# Reading a minibinder's interface with SsrA-binding protein

The starting design is a helical minibinder of 94 residues that lays its second helix across bacterial SsrA-binding protein.

Target: MAQKEIVSNRKALRNYEVIETLEAGIVLTGTEIKSLRDHGGNLGDAYVIVSKGEGWLLNASIAPYRFGNIYNHEERRKRKLLLHRYELRKLEGKIAQKGMTLIPLGMFLSRGYVKVRLGCCRGKKAYDKRRTIIEREKEREVAAAMKRRHH

Starting design: NKYLKAAIENLEEIKELLDENPDNLSEEVIAEIHDLFARVMQQYFMADYDDFTEEEKEALLKAAKEVYEKLKPHKEEYPMILKALEEIIKKIEQ

The two are predicted to dock like this:
């Protein structure tokens, strides 16, 4: 069955180098699932923690469902992630590594269930981004010069 | 506690970035503050508050308050960071 991405963390993809990914389940209310299907969500300011042997998604935004009643959800409540114990131990180890940050990269819908793609990431500093741009320009210049010579 | 020590170091780095950029924050600096704050929270929760000594609580309180005061002028850009810092400060002071 095909998976459909319903939220992409474009800010993270711009600002982070993704080293490794994991797929996690997430505990949602009925109004949150409906809101994700209708409105989507926002992961731009979200992050992942591990506390007392459990994973949590913090600061993710799922808008109140427009047809929800007084039992609608809080937009930025913390949400439990469903991970195998060995995956949690892996994340705990990554938190100990210098320069490593756990970031939600996206949410997707699979067979009626919402899943979260988690990234173990390193931040891209402005200097590193600029060096990559410079390297690409040098490669273009070399390719152009070689093309002219082989006429 | 190595996690708490790392969290405090990252709070101090946020403070330094804010000190170096007192007026307008570039998009790159904003992204770096968010990254550092994500690490602070990951390390804080990993460190397990129930295991903190009184000396450790005082060090965390000082660092959190310093960053909080520096971020207050930017509250529209950092409402969730400020809220998280307030919760840490309240937990220590209760």
């Amino acid at each position: 069955m095909a998976q459909k991405e319903i939220v992409s963390n474009r800010k993270a993809l711009r600002n982070y180098e993704v080293i490794e990914t994991l797929e996690a389940g997430i505990v949602l209310t009925g109004t949150e699932i409906k809101s994700l299907r209708d409105h989507g969500g926002n992961l731009g300011d979200a992050y992942v923690i591990v506390s007392k042997g459990e994973g949590w998604l913090l600061n993710a935004s799922i808008a109140p469902y427009r047809f929800g009643n007084i039992y609608n959800h809080e937009e930025r409540r913390k949400r439990k992630l469903l991970l195998h114990r060995y995956e949690l131990r892996k994340l705990e180890g990554k938190i100990a590594q210098k320069g490593m940050t756990l970031i939600p990269l996206g949410m997707f819908l699979s067979r009626g269930y919402v899943k979260v793609r988690l990234g173990c990431c390193r931040g891209k500093k402005a200097y590193d981004k600029r060096r990559t741009i410079i390297e690409r320009e040098k490669e273009r210049e070399v390719a152009a010069a070689m093309k002219r010579r082989h006429h | 506690n190595k996690y708490l020590k790392a969290a405090i170091e990252n709070l101090e780095e946020i403070k330094e970035l804010l000190d170096e950029n007192p007026d307008n924050l570039s998009e790159e600096v904003i992204a770096e503050i968010h990254d550092l704050f994500a690490r602070v929270m990951q390390q804080y929760f990993m460190a397990d508050y129930d295991d903190f000594t009184e000396e450790e609580k005082e060090a965390l309180l000082k660092a959190a308050k310093e960053v909080y005061e520096k971020l207050k002028p930017h509250k529209e850009e950092y409402p969730m960071i400020l809220k998280a810092l307030e919760e840490i400060i309240k937990k220590i002071e209760q």

Along that helix, binder Asp35, Arg39 and Gln42 hydrogen-bond to the target's strands, while Ala38, Met41, Phe45 and Met46 rest against a largely hydrophobic surface running from target Tyr47 to Ile95. Helices 1 and 4 touch the flanks. All structures and binding outcomes here are computed, not measured. Each mutant is built on the best design so far, the incumbent.

## A31S and Q43K

Binder Ala31 rests against target Asn15, and Gln43 grazes target Ile95. In silico, the mutant's affinity improves over the starting design, and both changes are kept. Ser31 hydrogen-bonds to Asn15, while Lys43 lies along Ile95 and bonds to its backbone. Binder Asp50 also gains a salt bridge to target Lys52, though contacts with target Ala126 and Arg76 lapse. The added polar bonds probably help, but neither change can be credited alone.

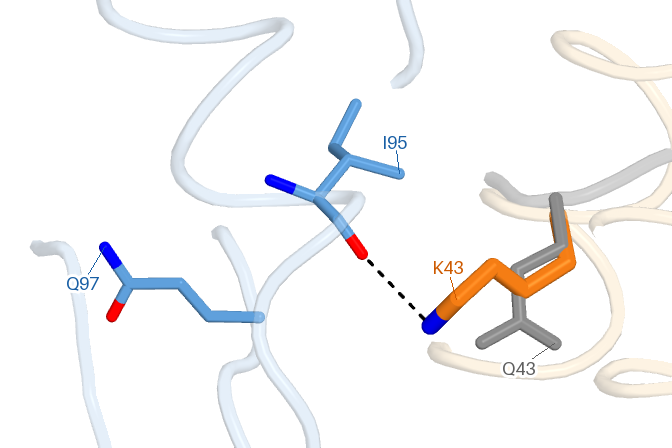
Q43K beside target Ile95 and Gln97, with the old side chain gray, the new one orange and target residues blue. The close-ups each come from a single predicted structure, whose polar contacts are dashed; the discussion ignores those that don't recur across predictions.

## D35Y and Q42Y

Binder Asp35 hydrogen-bonds to target Tyr16 and Thr101. Gln42 bonds to the backbone of target Val48 and Leu102, nestling against Ile49 and Ile95. The pair seems to strongly disfavor complex formation relative to the incumbent. No reliable pose emerges. Tyrosine is probably too bulky to reproduce these close polar contacts, though either change could be responsible.

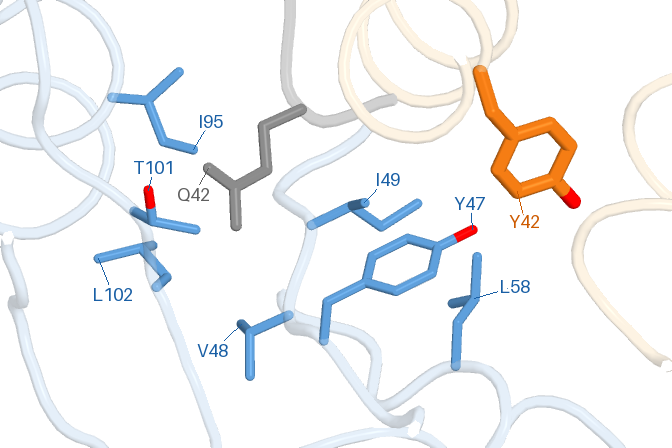
Q42Y laid onto the incumbent's pose, near target Val48, Ile49, Ile95 and Leu102.

## M46L

Binder Met46 touches target Val50, Glu92 and Ile95. The mutant is predicted to bind tighter and becomes the incumbent. Leu46 keeps Glu92 and Ile95 but lets go of Val50, and binder Met80 regains target Arg76. Leucine is less flexible than methionine and may fit this patch at a smaller cost in ordering.

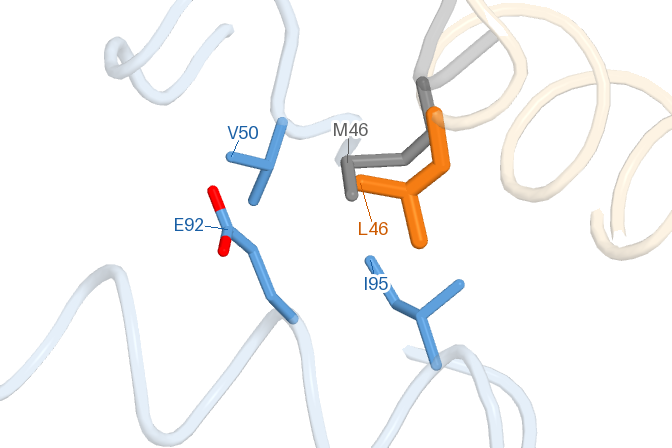
M46L with target Val50, Glu92 and Ile95.

## E20L and F37S

Binder Glu20 has no lasting target contact, and Phe37 only brushes target Tyr47. Computed affinity declines, so the incumbent stays. Leu20 reaches target Ile134 and Glu137, Ser37 makes no stable contact, and the binder shifts. It loses Glu27's salt bridge to target Arg14, Ser31's bond to Asn15 and Ala38's contact with Tyr47. The new hydrophobic contact may pull the binder askew, or removing the ring may loosen its helices.

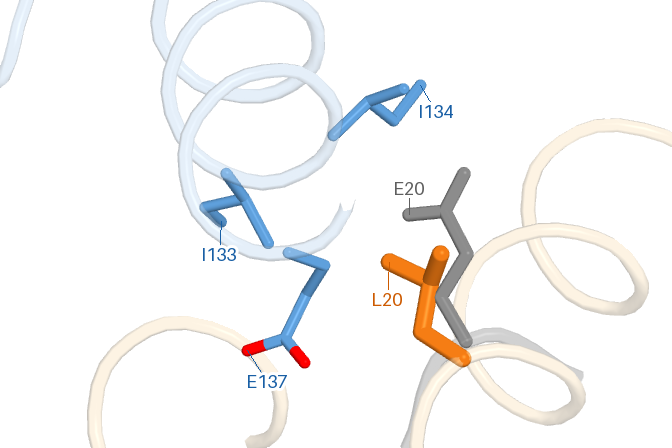
E20L near target Ile133, Ile134 and Glu137, with the old binder laid onto the new pose.

## E20D and R39H

Binder Glu20 is again uncommitted, whereas Arg39 lies across target Gly99 and Thr101 and hydrogen-bonds to the threonine. In the model, these changes heavily disfavor the complex, and the binder cannot be placed with confidence. Histidine's shorter reach is the natural suspect, although this mutant doesn't isolate it.

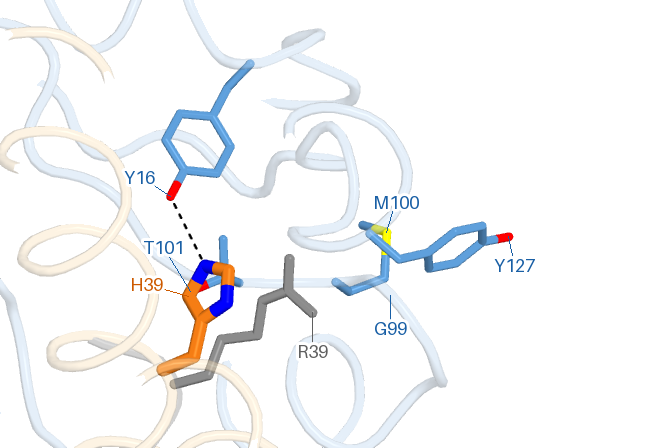
R39H with target Tyr16, Gly99, Met100, Thr101 and Tyr127.

## F37Y

Binder Phe37 sits at the fringe of target Tyr47. The mutant is expected to bind far more weakly than the incumbent. Tyr37 meets Tyr47 more fully and binder Glu28 pairs with target Lys129, but the Glu27 bridge to Arg14 and Gln42's contact with Ile95 disappear. These contacts don't readily explain so large a penalty for one hydroxyl.

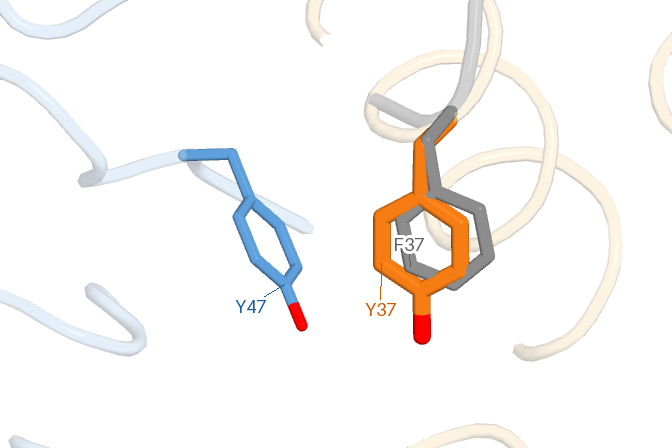
F37Y beside target Tyr47.

## E27Q and F45N

Binder Glu27 forms the salt bridge with target Arg14, and Phe45 covers target Ile49 and Ser51. Predicted affinity falls steeply, with no dependable pose. The mutant gives up both a charge pair and a broad nonpolar surface, and either loss might account for the result.

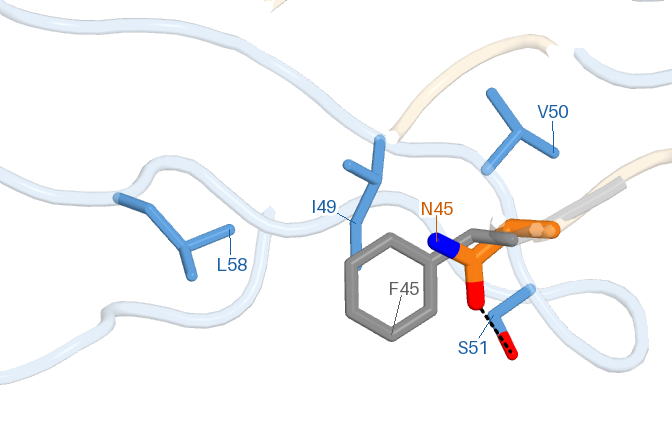
F45N with target Ile49, Val50, Ser51 and Leu58.

## R39L and M41G

Binder Arg39 holds target Gly99 and Thr101, while Met41 leans on target Tyr47. Relative to the incumbent, the pair appears to make complex formation much less favorable. No convincing arrangement is found. Leucine cannot supply arginine's hydrogen bond, and glycine removes a side chain and tends to destabilize helices, so both could contribute.

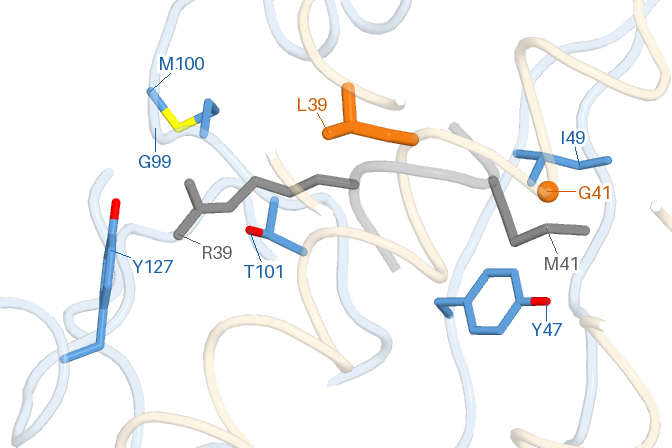
R39L and M41G laid onto the incumbent's pose, near target Tyr47, Ile49, Gly99 and Thr101.

## R39M

Here binder Arg39, the partner of target Gly99 and Thr101, changes alone. The mutant is modelled as a much weaker binder, with its placement unresolved. Methionine offers a long, flexible chain without the guanidinium group, which suggests that arginine's charged, hydrogen-bonding tip matters.

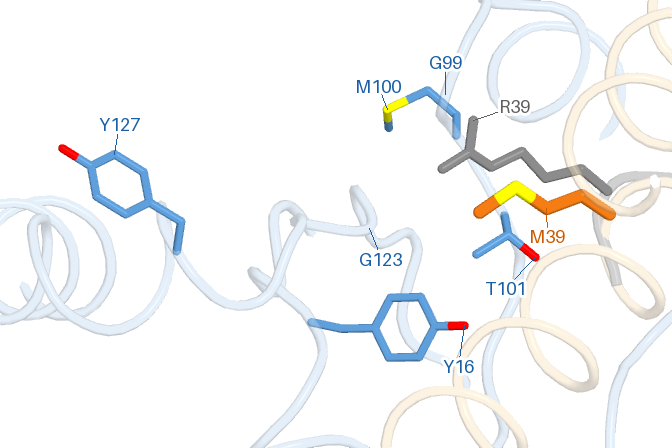
R39M with target Tyr16, Gly99, Met100, Thr101 and Tyr127.

## L46Y

Binder Leu46 sits against target Glu92 and Ile95. In silico, affinity drops far below the incumbent's. Tyr46 touches both and adds Val50, but the pose moves, separating binder Glu27 from Arg14, Gln42 from Ile95 and Phe45 from Ser51. A site that accepts methionine and leucine seems too tight for this ring.

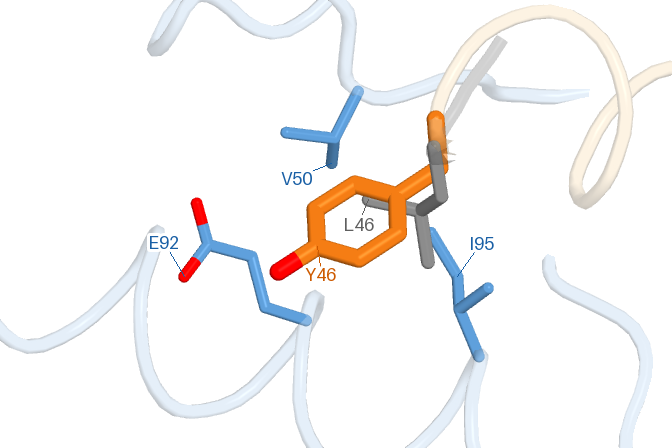
L46Y with target Val50, Glu92 and Ile95.

## R39T

This change again replaces binder Arg39 where it crosses target Gly99 and bonds to Thr101. It seems to disfavor the complex severely, leaving no trustworthy pose. Threonine can hydrogen-bond but is short and neutral. Taken with the other replacements, this suggests the site needs reach and a charged donor together.

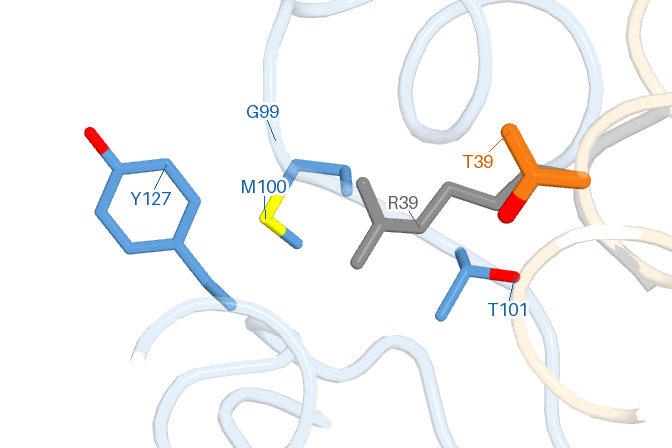
R39T with target Gly99, Met100, Thr101 and Tyr127.

## L17W and M41L

Binder Leu17 makes no consistent target contact, and Met41 rests on target Tyr47. The mutant is predicted to bind more weakly and is set aside. Trp17 skims target Ala126 and Arg130, and Leu41 still meets Tyr47. Binder Glu32 picks up Ala126, while Met80 trades Arg76 for Tyr47. These small rearrangements offer no clear explanation.

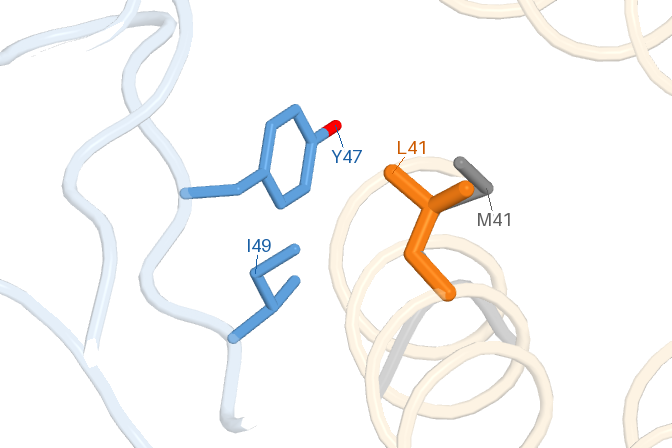
M41L beside target Tyr47 and Ile49.

## K43F

Binder Lys43 lies along target Ile95 and Ala96, donating a hydrogen bond to the Ile95 backbone. Computed affinity declines sharply, and no credible pose remains. Lysine and the original glutamine are both flexible and polar-tipped, whereas a rigid phenyl ring probably crowds this spot and cannot bond to the backbone.

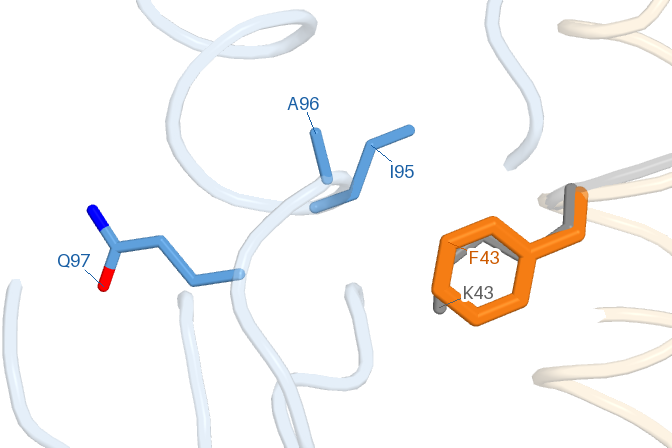
K43F with target Ile95, Ala96 and Gln97.

## M80E and A84N

On helix 4, binder Met80 touches target Asn59 and Arg76, while Ala84 has no regular partner. Together the changes seem to favor complex formation, and both carry forward. Glu80 keeps the same neighbors, and Asn84 lightly touches target Tyr47. A carboxylate plausibly suits the polar, positive surroundings of Arg76, but no salt bridge appears and the contacts leave the gain largely unexplained.

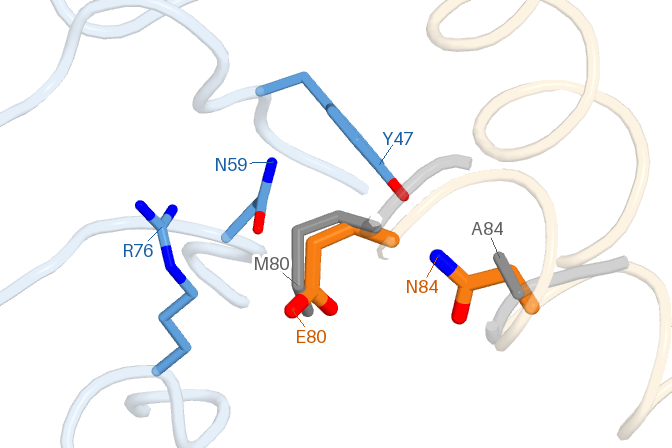
M80E and A84N with target Tyr47, Asn59 and Arg76.

## E32P and L46V

Binder Glu32 now lies against target Lys125 and hydrogen-bonds to the Ala126 backbone, while Leu46 touches target Glu92 and Ile95. The mutant is expected to bind about as well as the incumbent, which stays. Pro32 only grazes Lys125, Val46 swaps Glu92 for Val50, and binder Lys43 stops resting on Ile95. Gains elsewhere may compensate: binder Tyr3 reaches Ile95, and Glu16 and Asp48 form salt bridges with target Lys129 and Lys52, respectively.

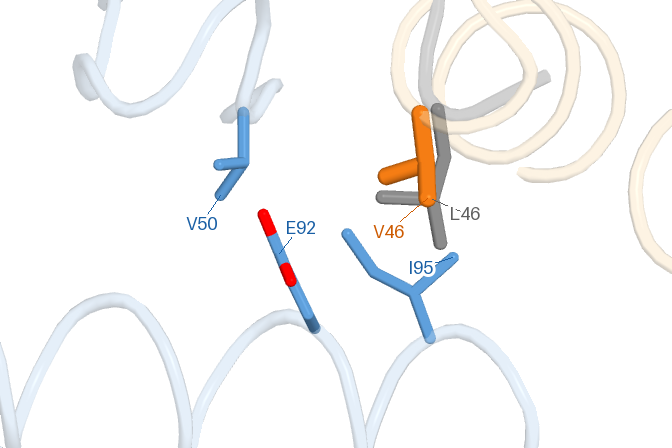
L46V with target Val50, Glu92 and Ile95.

## L17E and D48S

Binder Leu17 has no settled target contact, and loop residue Asp48 just reaches target Lys52. Modelled affinity falls well below the incumbent's, by a large margin. Neither new residue holds the target, the pose shifts, and binder Asp50 loses its bridge to Lys52. Removing negative charge near that lysine may hurt, or Glu17 may disturb the binder's own fold.

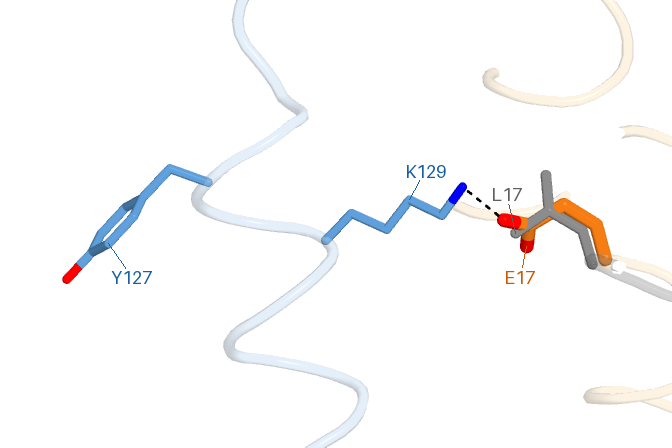
L17E near target Tyr127 and Lys129.

## The best design

The best design carries A31S, Q43K, M46L, M80E and A84N. It is predicted to bind far better than the start, and its interface is modelled with confidence.

Final design: NKYLKAAIENLEEIKELLDENPDNLSEEVISEIHDLFARVMQKYFLADYDDFTEEEKEALLKAAKEVYEKLKPHKEEYPEILKNLEEIIKKIEQ

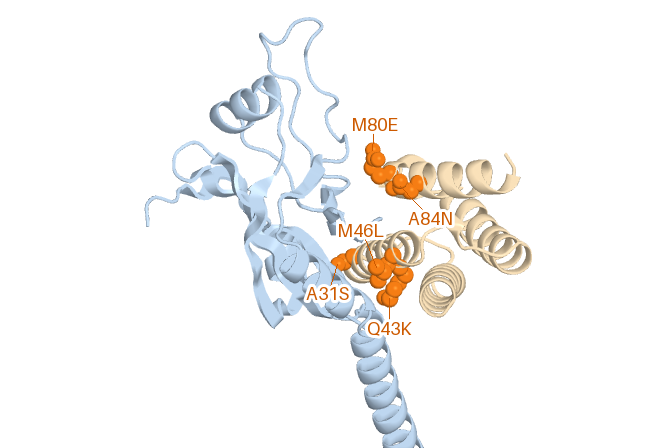
The final complex, with the target pale blue, the binder pale orange and side chains that differ from the start shown as orange spheres.

## What this target wants

The predictions favor an interface carried by helix 2, with polar anchors beside close-fitting hydrophobic residues. The clearest preference is for binder Arg39 against target Gly99 and Thr101. Position 43 favors a flexible donor such as lysine for the target's Ile95 backbone, and position 46 a moderate aliphatic side chain, with leucine preferred over methionine.

Other preferences rest on paired changes and are less certain. The models favor keeping binder Asp35 for target Tyr16 and Thr101, Gln42 for the Val48 and Leu102 backbone, Met41 on Tyr47 and Phe45 over Ile49. Around the rim, they favor a small hydrogen-bonding residue at 31 for target Asn15, an acidic loop facing Lys52, and Glu80 near Arg76 together with Asn84.

The predictions argue against replacing Arg39, putting aromatic rings at 43 or 46, or adding a hydroxyl to Phe37. Extra local contact is no assurance of better predicted binding, especially when it comes with lost contacts elsewhere along the helix.